# Reading a Lipocalin-Like Surface, One Mutation at a Time

The target is a lipocalin-like domain-containing protein from Hyphomicrobiales, a group of bacteria. Lipocalin folds are typically small β-barrels.

Target sequence: MKTRTAQAALILMLVLVSGRTFGQSLSGMTGCWISMDFNPTSLLTDASNPASAEVVREKMLLTFDQIEGTEHLVFGRIYEWDKAGTYVLGPTYQNGAFNPAANFLTFGFPKGGLDHVTRTGAGQLLYVHTKSSTKSAMAVRPLRRIECSEFREQETLLLKRQEELRQND

The site is a broad face of strands edged by loops and a short helix. Target F104, H116, T118, L126, V128 and T130 lie on strands, as do M138, V140 and P142. M36 and F38 sit in a loop, and P40, L43 and L44 in the helix. Much of this is greasy, with polar groups at T130, S132 and Q124.

The binder is a 79-residue minibinder with three helices, and it is the first baseline.

Starting binder sequence: MDPAENFLKAVMQSLKNQGADEEFIEFARDIFYFVLRYMKQVGEAEEKGEEFDNEEFKKKNEKELERFRELIEKMKKRR

Predicted complex (target, then binder):
Amino acid sequence: MKTRTAQAALILMLVLVSGRTFGQSLSGMTGCWISMDFNPTSLLTDASNPASAEVVREKMLLTFDQIEGTEHLVFGRIYEWDKAGTYVLGPTYQNGAFNPAANFLTFGFPKGGLDHVTRTGAGQLLYVHTKSSTKSAMAVRPLRRIECSEFREQETLLLKRQEELRQND
Amino acid sequence: MDPAENFLKAVMQSLKNQGADEEFIEFARDIFYFVLRYMKQVGEAEEKGEEFDNEEFKKKNEKELERFRELIEKMKKRR
């Protein structure tokens, strides 16, 4: 069985058998997050790398909240934009699952691809997108925790920019 | 097992299941560890109350970044 359904089923089975031996919790991953000021992989996609269309290293702003009544389910609200300011995507709303044994979240997308998110340190997440529809692609995005008041300020700016882009379209 | 290693294994297996070849998987693994190294250094500076010097990081890692660019160009030609 080599379908996306089988892959998702295997991930869910791993989550279900996970114990609490690591002392990890979803609480360290919830809250408000933004791309770090510098993504070292962006040096690989600047103007000298025409393959950058296959590797997304754009900026992110997001929240993760534990879904009420669940131990491992997460609701995400996600924005993405480019540093040149030519697009703003979002809000994208996604449900994901936390695997406490491996300390990561997984989100699936209707169009294909998987996102994996793990805590790498205090106030740090690593957000990884994988996609293989035509050419294999991976986007690696280091994130830092922010106050949710800052999140709302940034969200307001992004929504304003999104409307500006829509009006000029 | 180290949670970062478990995470990497899951990401690499996802790439394999989606049809990524071994060359791309090795490249992805190298990129993953490079970013982790950066994040660790940023976190260490933050614990000390210091600003992290991104330009110095770029300079110290210029050779590895150039190797990554070469690998990307190689993979792009293999269409």
């Amino acid at each position: 069985m080599k379908t996306r359904t089988a892959q998702a089923a295997l991930i869910l089975m791993l989550v279900l058998v996970s114990g609490r031996t690591f002392g990890q919790s979803l609480s360290g991953m919830t809250g408000c997050w933004i791309s770090m000021d510098f993504n070292p992989t962006s040096l690989l996609t600047d103007a000298s790398n025409p393959a950058s269309a296959e590797v997304v290293r754009e900026k992110m702003l997001l929240t993760f909240d534990q879904i009420e009544g669940t131990e491992h389910l997460v609701f995400g609200r996600i924005y993405e934009w480019d540093k040149a300011g030519t697009y703003v995507l979002g809000p994208t709303y996604q449900n994901g699952a936390f695997n406490p044994a491996a300390n990561f979240l997984t989100f699936g997308f209707p169009k294909g691809g998987l996102d994996h998110v793990t805590r790498t340190g205090a106030g740090q997440l690593l957000y990884v997108h994988t996609k293989s529809s035509t050419k294999s692609a991976m986007a690696v995005r280091p994130l830092r925790r922010i106050e949710c008041s800052e999140f709302r300020e940034q969200e307001t700016l992004l929504l304003k920019r999104q409307e500006e882009l829509r009006q000029n379209d | 097992m180290d949670p970062a290693e478990n995470f990497l294994k899951a990401v690499m297996q996802s790439l394999k299941n989606q049809g990524a070849d071994e060359e791309f998987i090795e490249f992805a693994r190298d990129i993953f560890y490079f970013v982790l190294r950066y994040m660790k250094q940023v976190g260490e500076a933050e614990e000390k109350g210091e600003e992290f010097d991104n330009e110095e990081f770029k300079k110290k890692n210029e050779k590895e970044l150039e190797r990554f660019r070469e690998l990307i160009e190689k993979m792009k030609k293999r269409r």

Its helix 1 lies along the F104 to T130 strands, helix 2 crosses toward M138, P142 and P40, and helix 3 covers F38, L43 and L44. Structures and outcomes here are all computed, not measured: a structure prediction model scored each interface, and those scores decide every comparison.

## N17L + F24G

What happens when binder F24, on helix 2, loses its whole side chain, while N17 on helix 1 becomes leucine?

Prediction: the variant scores below the baseline, which stays as it is. F24 packs on target S136, A137 and M138; G24 hardly reaches S136. Position 17 has no steady target contact before or after. The likely reason is lost size, since glycine has no side chain to cover this greasy patch.

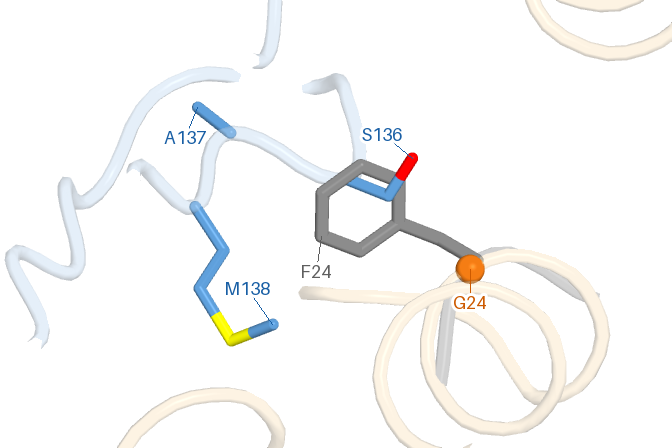
Close-up of F24G, old side chain gray and new one orange, with target residues S136, A137 and M138 in blue. Only one of the repeated predictions is pictured each time, with dashes for its possible hydrogen bonds; the text counts only contacts that most of the models share.

## F24M + V42Q

Can a flexible, greasy methionine stand in for F24, with glutamine replacing V42 further along helix 2?

Prediction: this pair is disfavored by the calculation, and the baseline is kept. M24 packs on target A137 alone, losing S136 and M138. Q42 gains packing on M36 and an H-bond to Q124, where V42 makes only slight contact. Perhaps the flat aromatic ring covers more at position 24, though the pair doesn't separate the two effects.

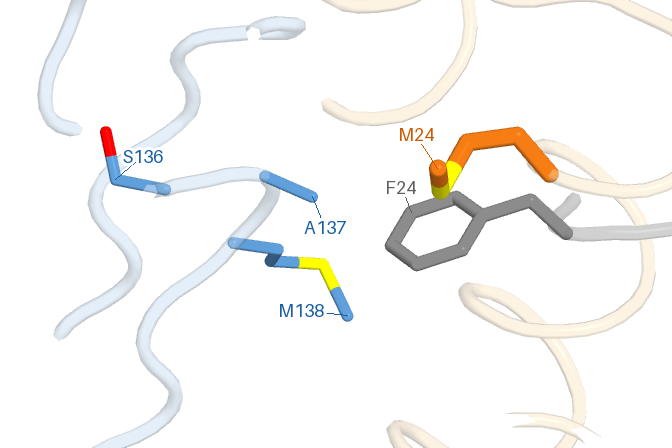
Close-up of F24M with target residues S136, A137 and M138.

## S14H + V42H

Would two histidines, S14H on helix 1 and V42H on helix 2, add useful contact?

Prediction: the pair is tolerated, scoring about level with the baseline, and it is not carried forward. S14 H-bonds to target T130; H14 keeps that bond and also packs on L114, H116 and T130. H42 packs on M36. Elsewhere, Q18 loses its H-bond to T130, and F24 and L36 each lose a packing contact. Gains and losses may simply offset each other.

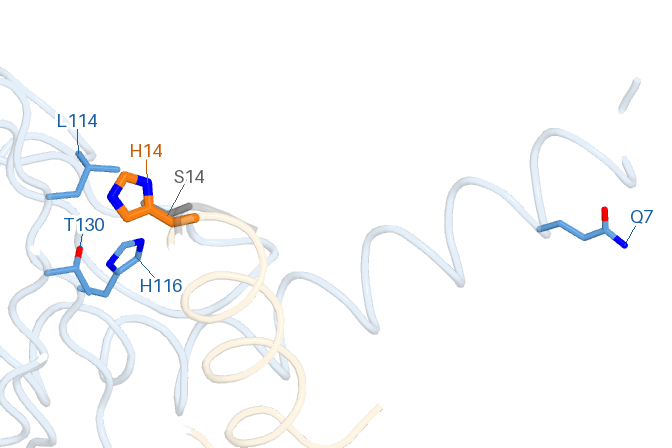
Close-up of S14H with target residues Q7, L114, H116 and T130.

## F34Y + G43V

F34 sits on helix 2 against target P40. Does a hydroxyl help there, with valine replacing G43 near the helix end?

Prediction: the variant is less likely to bind, by the model, so the baseline stands. Y34 still packs on P40 and adds an H-bond to its backbone, while V43 packs on Q124. Yet the binder's M39 loses its backbone H-bond to Q124, and K58 no longer packs on F38. Those losses may outweigh the gains, but neither mutation can be singled out.

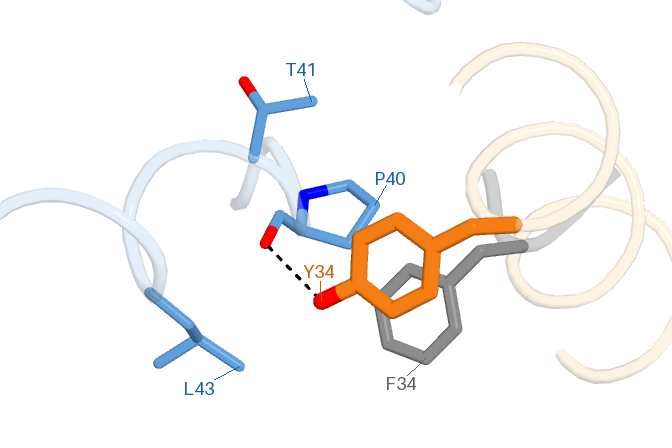
Close-up of F34Y with target residues P40, T41 and L43.

## M39A + F68L

M39 on helix 2 has a long side chain, and F68 on helix 3 a large ring. What if both are trimmed?

Prediction: the pair is predicted to be advantageous, and it becomes the new baseline. M39 packs on target M36, T120, Q124, L126 and P142; A39 keeps only M36, plus the backbone H-bond to Q124. L68 still packs on L44. Counting contacts would suggest the opposite result. One inference is that the smaller side chains fit with less crowding.

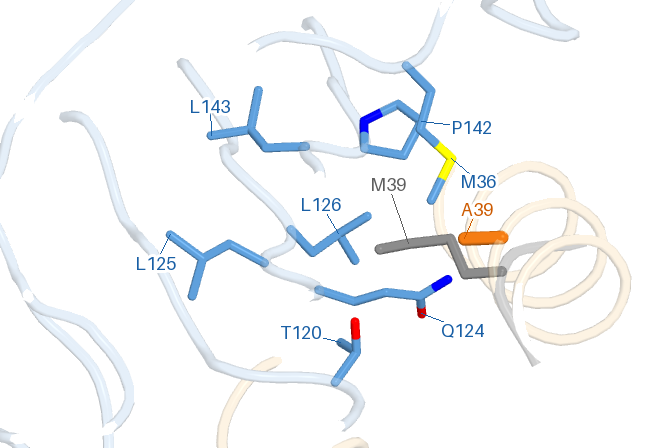
Close-up of M39A with target residues M36, T120, Q124, L125, L126, P142 and L143.

## Q18S + A20I

Q18 closes helix 1 beside target T130 and S132, and A20 is in the loop that follows. Can serine and isoleucine take over?

Prediction: the variant scores far below the baseline, which is unchanged. Q18 H-bonds to T130 and to the backbone of S132, and packs on K131 and S132. S18 keeps only the packing on S132, and I20 makes little contact. Serine is probably too short to replace glutamine's H-bonds, though A20I may share the blame.

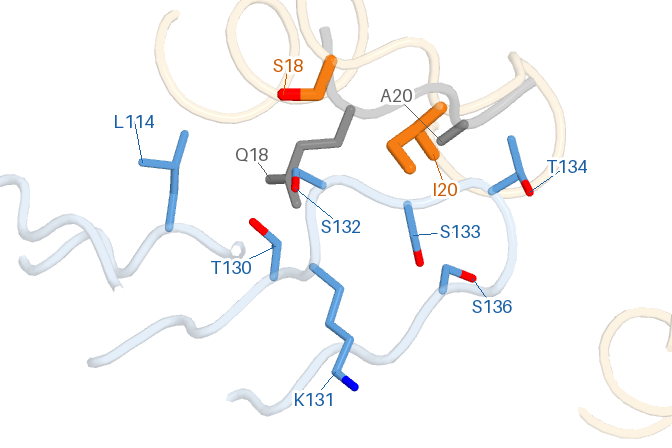
Close-up of Q18S and A20I with target residues L114, T130, K131, S132, S133, T134 and S136.

## Q18N + F24K + V35Y + K58Y

Four positions change together: Q18 on helix 1, F24 and V35 on helix 2, and K58 on helix 3. Does the interface survive?

Prediction: the set is strongly disfavored by the calculation, and the baseline remains. The model cannot place this variant with confidence, so its new contacts can't be read. In the baseline, Q18 H-bonds near T130 and S132, F24 packs on A137, V35 on P40, V140 and P142, and K58 on L43. Trading F24's ring for a charge is one plausible harm among four mutations.

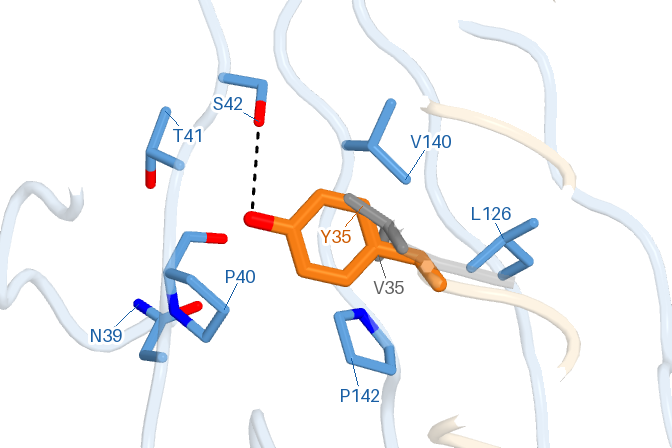
Close-up of V35Y with target residues N39, P40, T41, S42, L126, V140 and P142.

## A20S + F34E

What if F34, facing target P40, becomes negatively charged, while loop residue A20 gains a hydroxyl?

Prediction: this is predicted to be severely damaging, and the baseline holds. S20 gains an H-bond to S136, but E34 hardly meets P40, where F34 packs. On helix 3, L65 and R69 also lose their contacts with L43. A charged side chain probably suits this greasy spot poorly, although A20S changes at the same time.

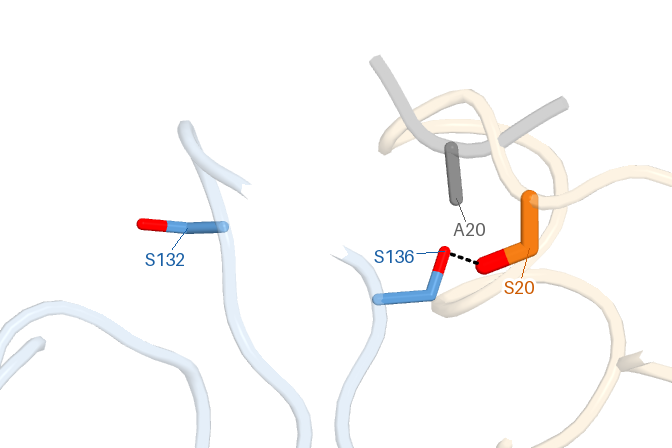
Close-up of A20S with target residues S132 and S136.

## L15Y + N54V

L15 packs on target T130 from helix 1, and N54 packs on F38 from helix 3. Are a larger ring and a greasier side chain welcome?

Prediction: the variant is much less likely to bind, by the model, and the baseline stays. Y15 still packs on T130 and gains an H-bond to the backbone of A137, while V54 still packs on F38. S14 loses its H-bond to T130. That single loss hardly explains so large a drop; the contacts leave it open.

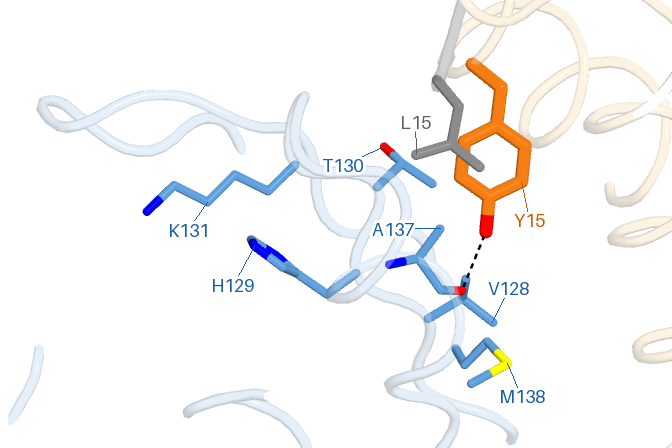
Close-up of L15Y with target residues V128, H129, T130, K131, A137 and M138.

## F7Y + Q18L + V42A + N54Q

F7 is buried among target strand residues. Can it take a hydroxyl while Q18, V42 and N54 also change?

Prediction: the set scores far below the baseline, which is kept. Y7 retains every packing contact, with F104, H116, V117, T118 and V128, and adds H-bonds to the backbones of H116 and L126. L18 still packs but loses the H-bonds to T130 and S132. A42 gives up packing on M36, and Q54 keeps F38. Leucine's inability to H-bond through its side chain is a likely contributor, not an isolated cause.

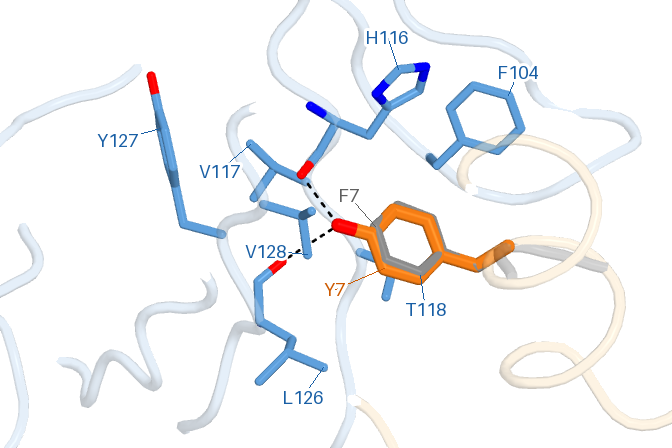
Close-up of F7Y with target residues F104, H116, V117, T118, L126, Y127 and V128.

## F32Y + N54K + L65I + R79Q

Here F32 on helix 2 gains a hydroxyl, N54 and L65 on helix 3 change to lysine and isoleucine, and R79 at the tail loses its charge. Is the group an improvement?

Prediction: yes, the group is favored by the calculation and becomes the new baseline. Y32 keeps packing on target L126 but not V128. K54 still packs on F38, I65 reaches L44 as well as L43, and position 79 has no steady contact either way. Better greasy cover from helix 3 may help, but the credit belongs to the group.

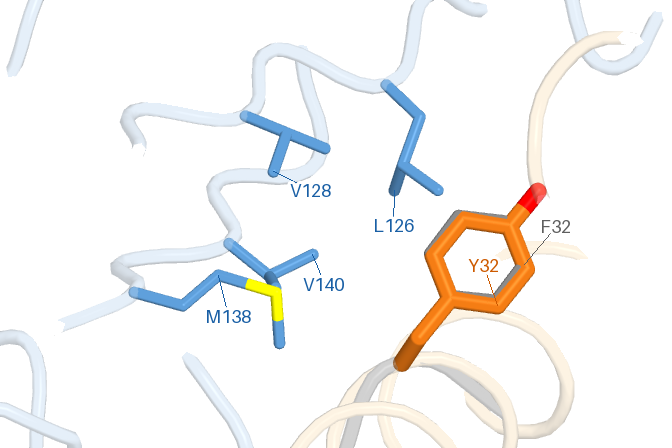
Close-up of F32Y with target residues L126, V128, M138 and V140.

## Y38L + E73H

Does Y38, on helix 2 against target F38 and P40, need its ring? E73 on helix 3 becomes histidine alongside.

Prediction: the pair is strongly disfavored, and the baseline is unchanged. L38 packs on F38, P40 and also L43, and H73 gains an H-bond to N49. F34, however, stops packing on P40. Losing an aromatic ring beside F38 may matter, but contacts alone don't account for the size of the fall.

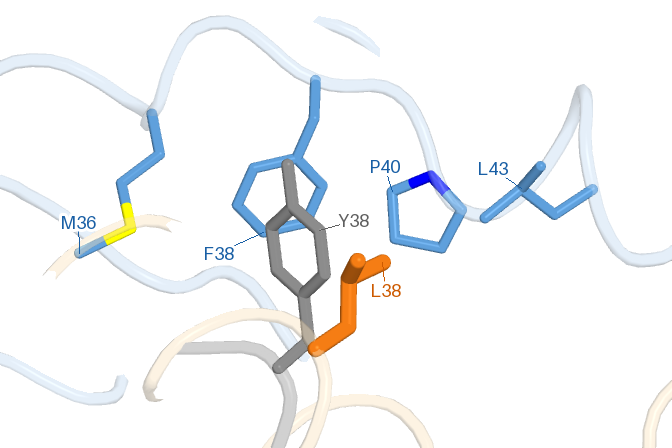
Close-up of Y38L with target residues M36, F38, P40 and L43.

## L15K + I31V

L15 returns, now as lysine, and I31 on helix 2 is shortened to valine. Can the interface absorb both?

Prediction: the variant scores far below the baseline, which stands. K15 packs on target T130 and gains H-bonds to the backbones of K131 and A137. V31 loses I31's packing on M138 and only grazes T41 and L44. S14 and A20 also lose H-bonds. Valine's smaller size could explain the gap at M138, though L15K may do harm too.

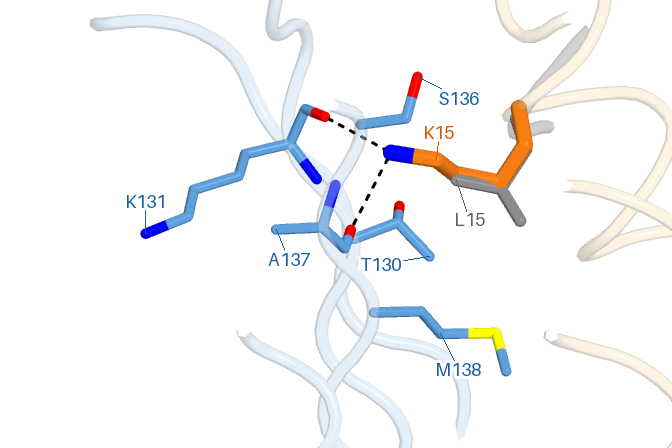
Close-up of L15K with target residues T130, K131, S136, A137 and M138.

## F7M + I72K

Can methionine fill F7's place on helix 1, while I72 on helix 3 becomes lysine?

Prediction: the pair scores above the baseline and replaces it. M7 packs on target F104, H116, V117, T118 and L126, giving up only V128. K72 still packs on L44 and gains an H-bond to T45. Nearby, P3 now packs on N103 and N6 H-bonds to the backbone of A102, while S14 loses T130. Lysine's mix of greasy chain and polar end may suit the L44 and T45 edge.

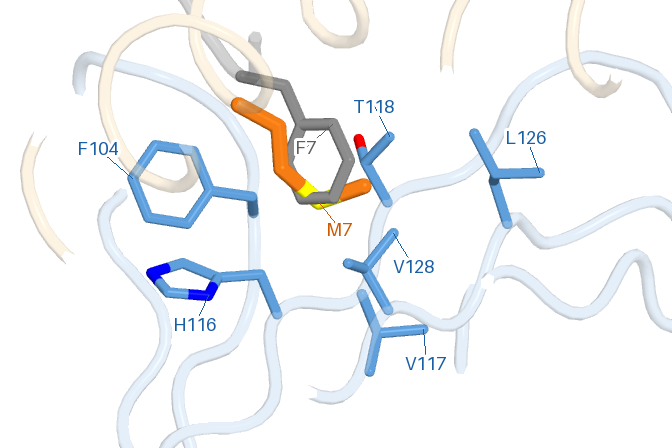
Close-up of F7M with target residues F104, H116, V117, T118, L126 and V128.

## A10L + A20E + A28Y + Y32F

Two small helix residues, A10 and A28, grow larger, loop residue A20 becomes charged, and Y32 goes back to phenylalanine. Does more bulk mean a better fit?

Prediction: the set is predicted to be severely damaging, so the baseline remains. Contacts actually increase: L10 adds target H116 to F104, E20 packs on and H-bonds to S132, and Y28 packs on V128 and A137. F32 keeps L126 and V128. But Y28 loses M138, and Q18 loses its H-bond to T130. Added bulk may disturb a close fit, with no single mutation isolated.

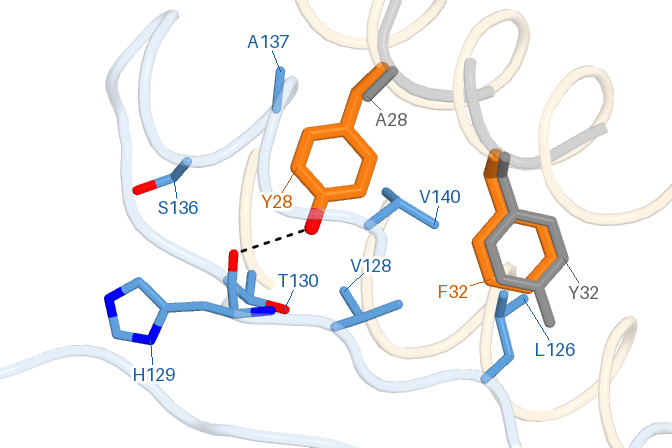
Close-up of A28Y and Y32F with target residues L126, V128, H129, T130, S136, A137 and V140.

## The design that remains

The last baseline is the overall best. It carries F7M, F32Y, M39A, N54K, L65I, F68L, I72K and R79Q, and scores far above the starting design by the model.

Final binder sequence: MDPAENMLKAVMQSLKNQGADEEFIEFARDIYYFVLRYAKQVGEAEEKGEEFDKEEFKKKNEKEIERLRELKEKMKKRQ

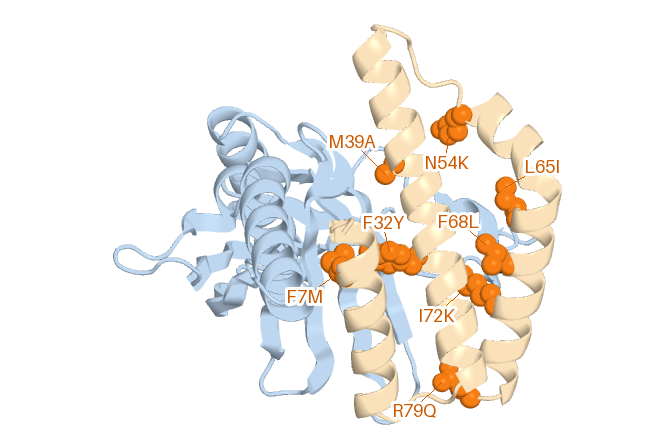
The whole final complex, target pale blue and binder pale orange, with side chains that differ from the start as orange spheres.

## What this target wants from a binder

The predictions favor greasy side chains over the strand face. Position 7 works as methionine against F104, H116 and T118, and position 24 looks best as phenylalanine: glycine, methionine and lysine all appear in losing variants. F34 and Y38 belong against P40 and F38; their replacements lose too, always with a partner mutation.

Position 18 seems to want glutamine, whose side chain can H-bond to T130 and the backbone of S132. Serine, asparagine and leucine all appear in strongly disfavored sets. L15 is also best left alone, as tyrosine and lysine both fare badly in company.

Bulk is not a virtue in itself. Alanine at 39 belongs to a favored pair, while enlarging A10 and A28 belongs to a damaging set. On helix 3, isoleucine at 65 and leucine at 68 cover L43 and L44, and lysine suits the edge at 54 and 72.

What to avoid, then, is charge at 24 or 34, loss of the Q18 H-bonds, and the assumption that more contacts mean a better design. Several variants here gain contacts and still score far lower. Because most mutations are tested together, these are leanings to test, and whether any of these designs binds is unknown.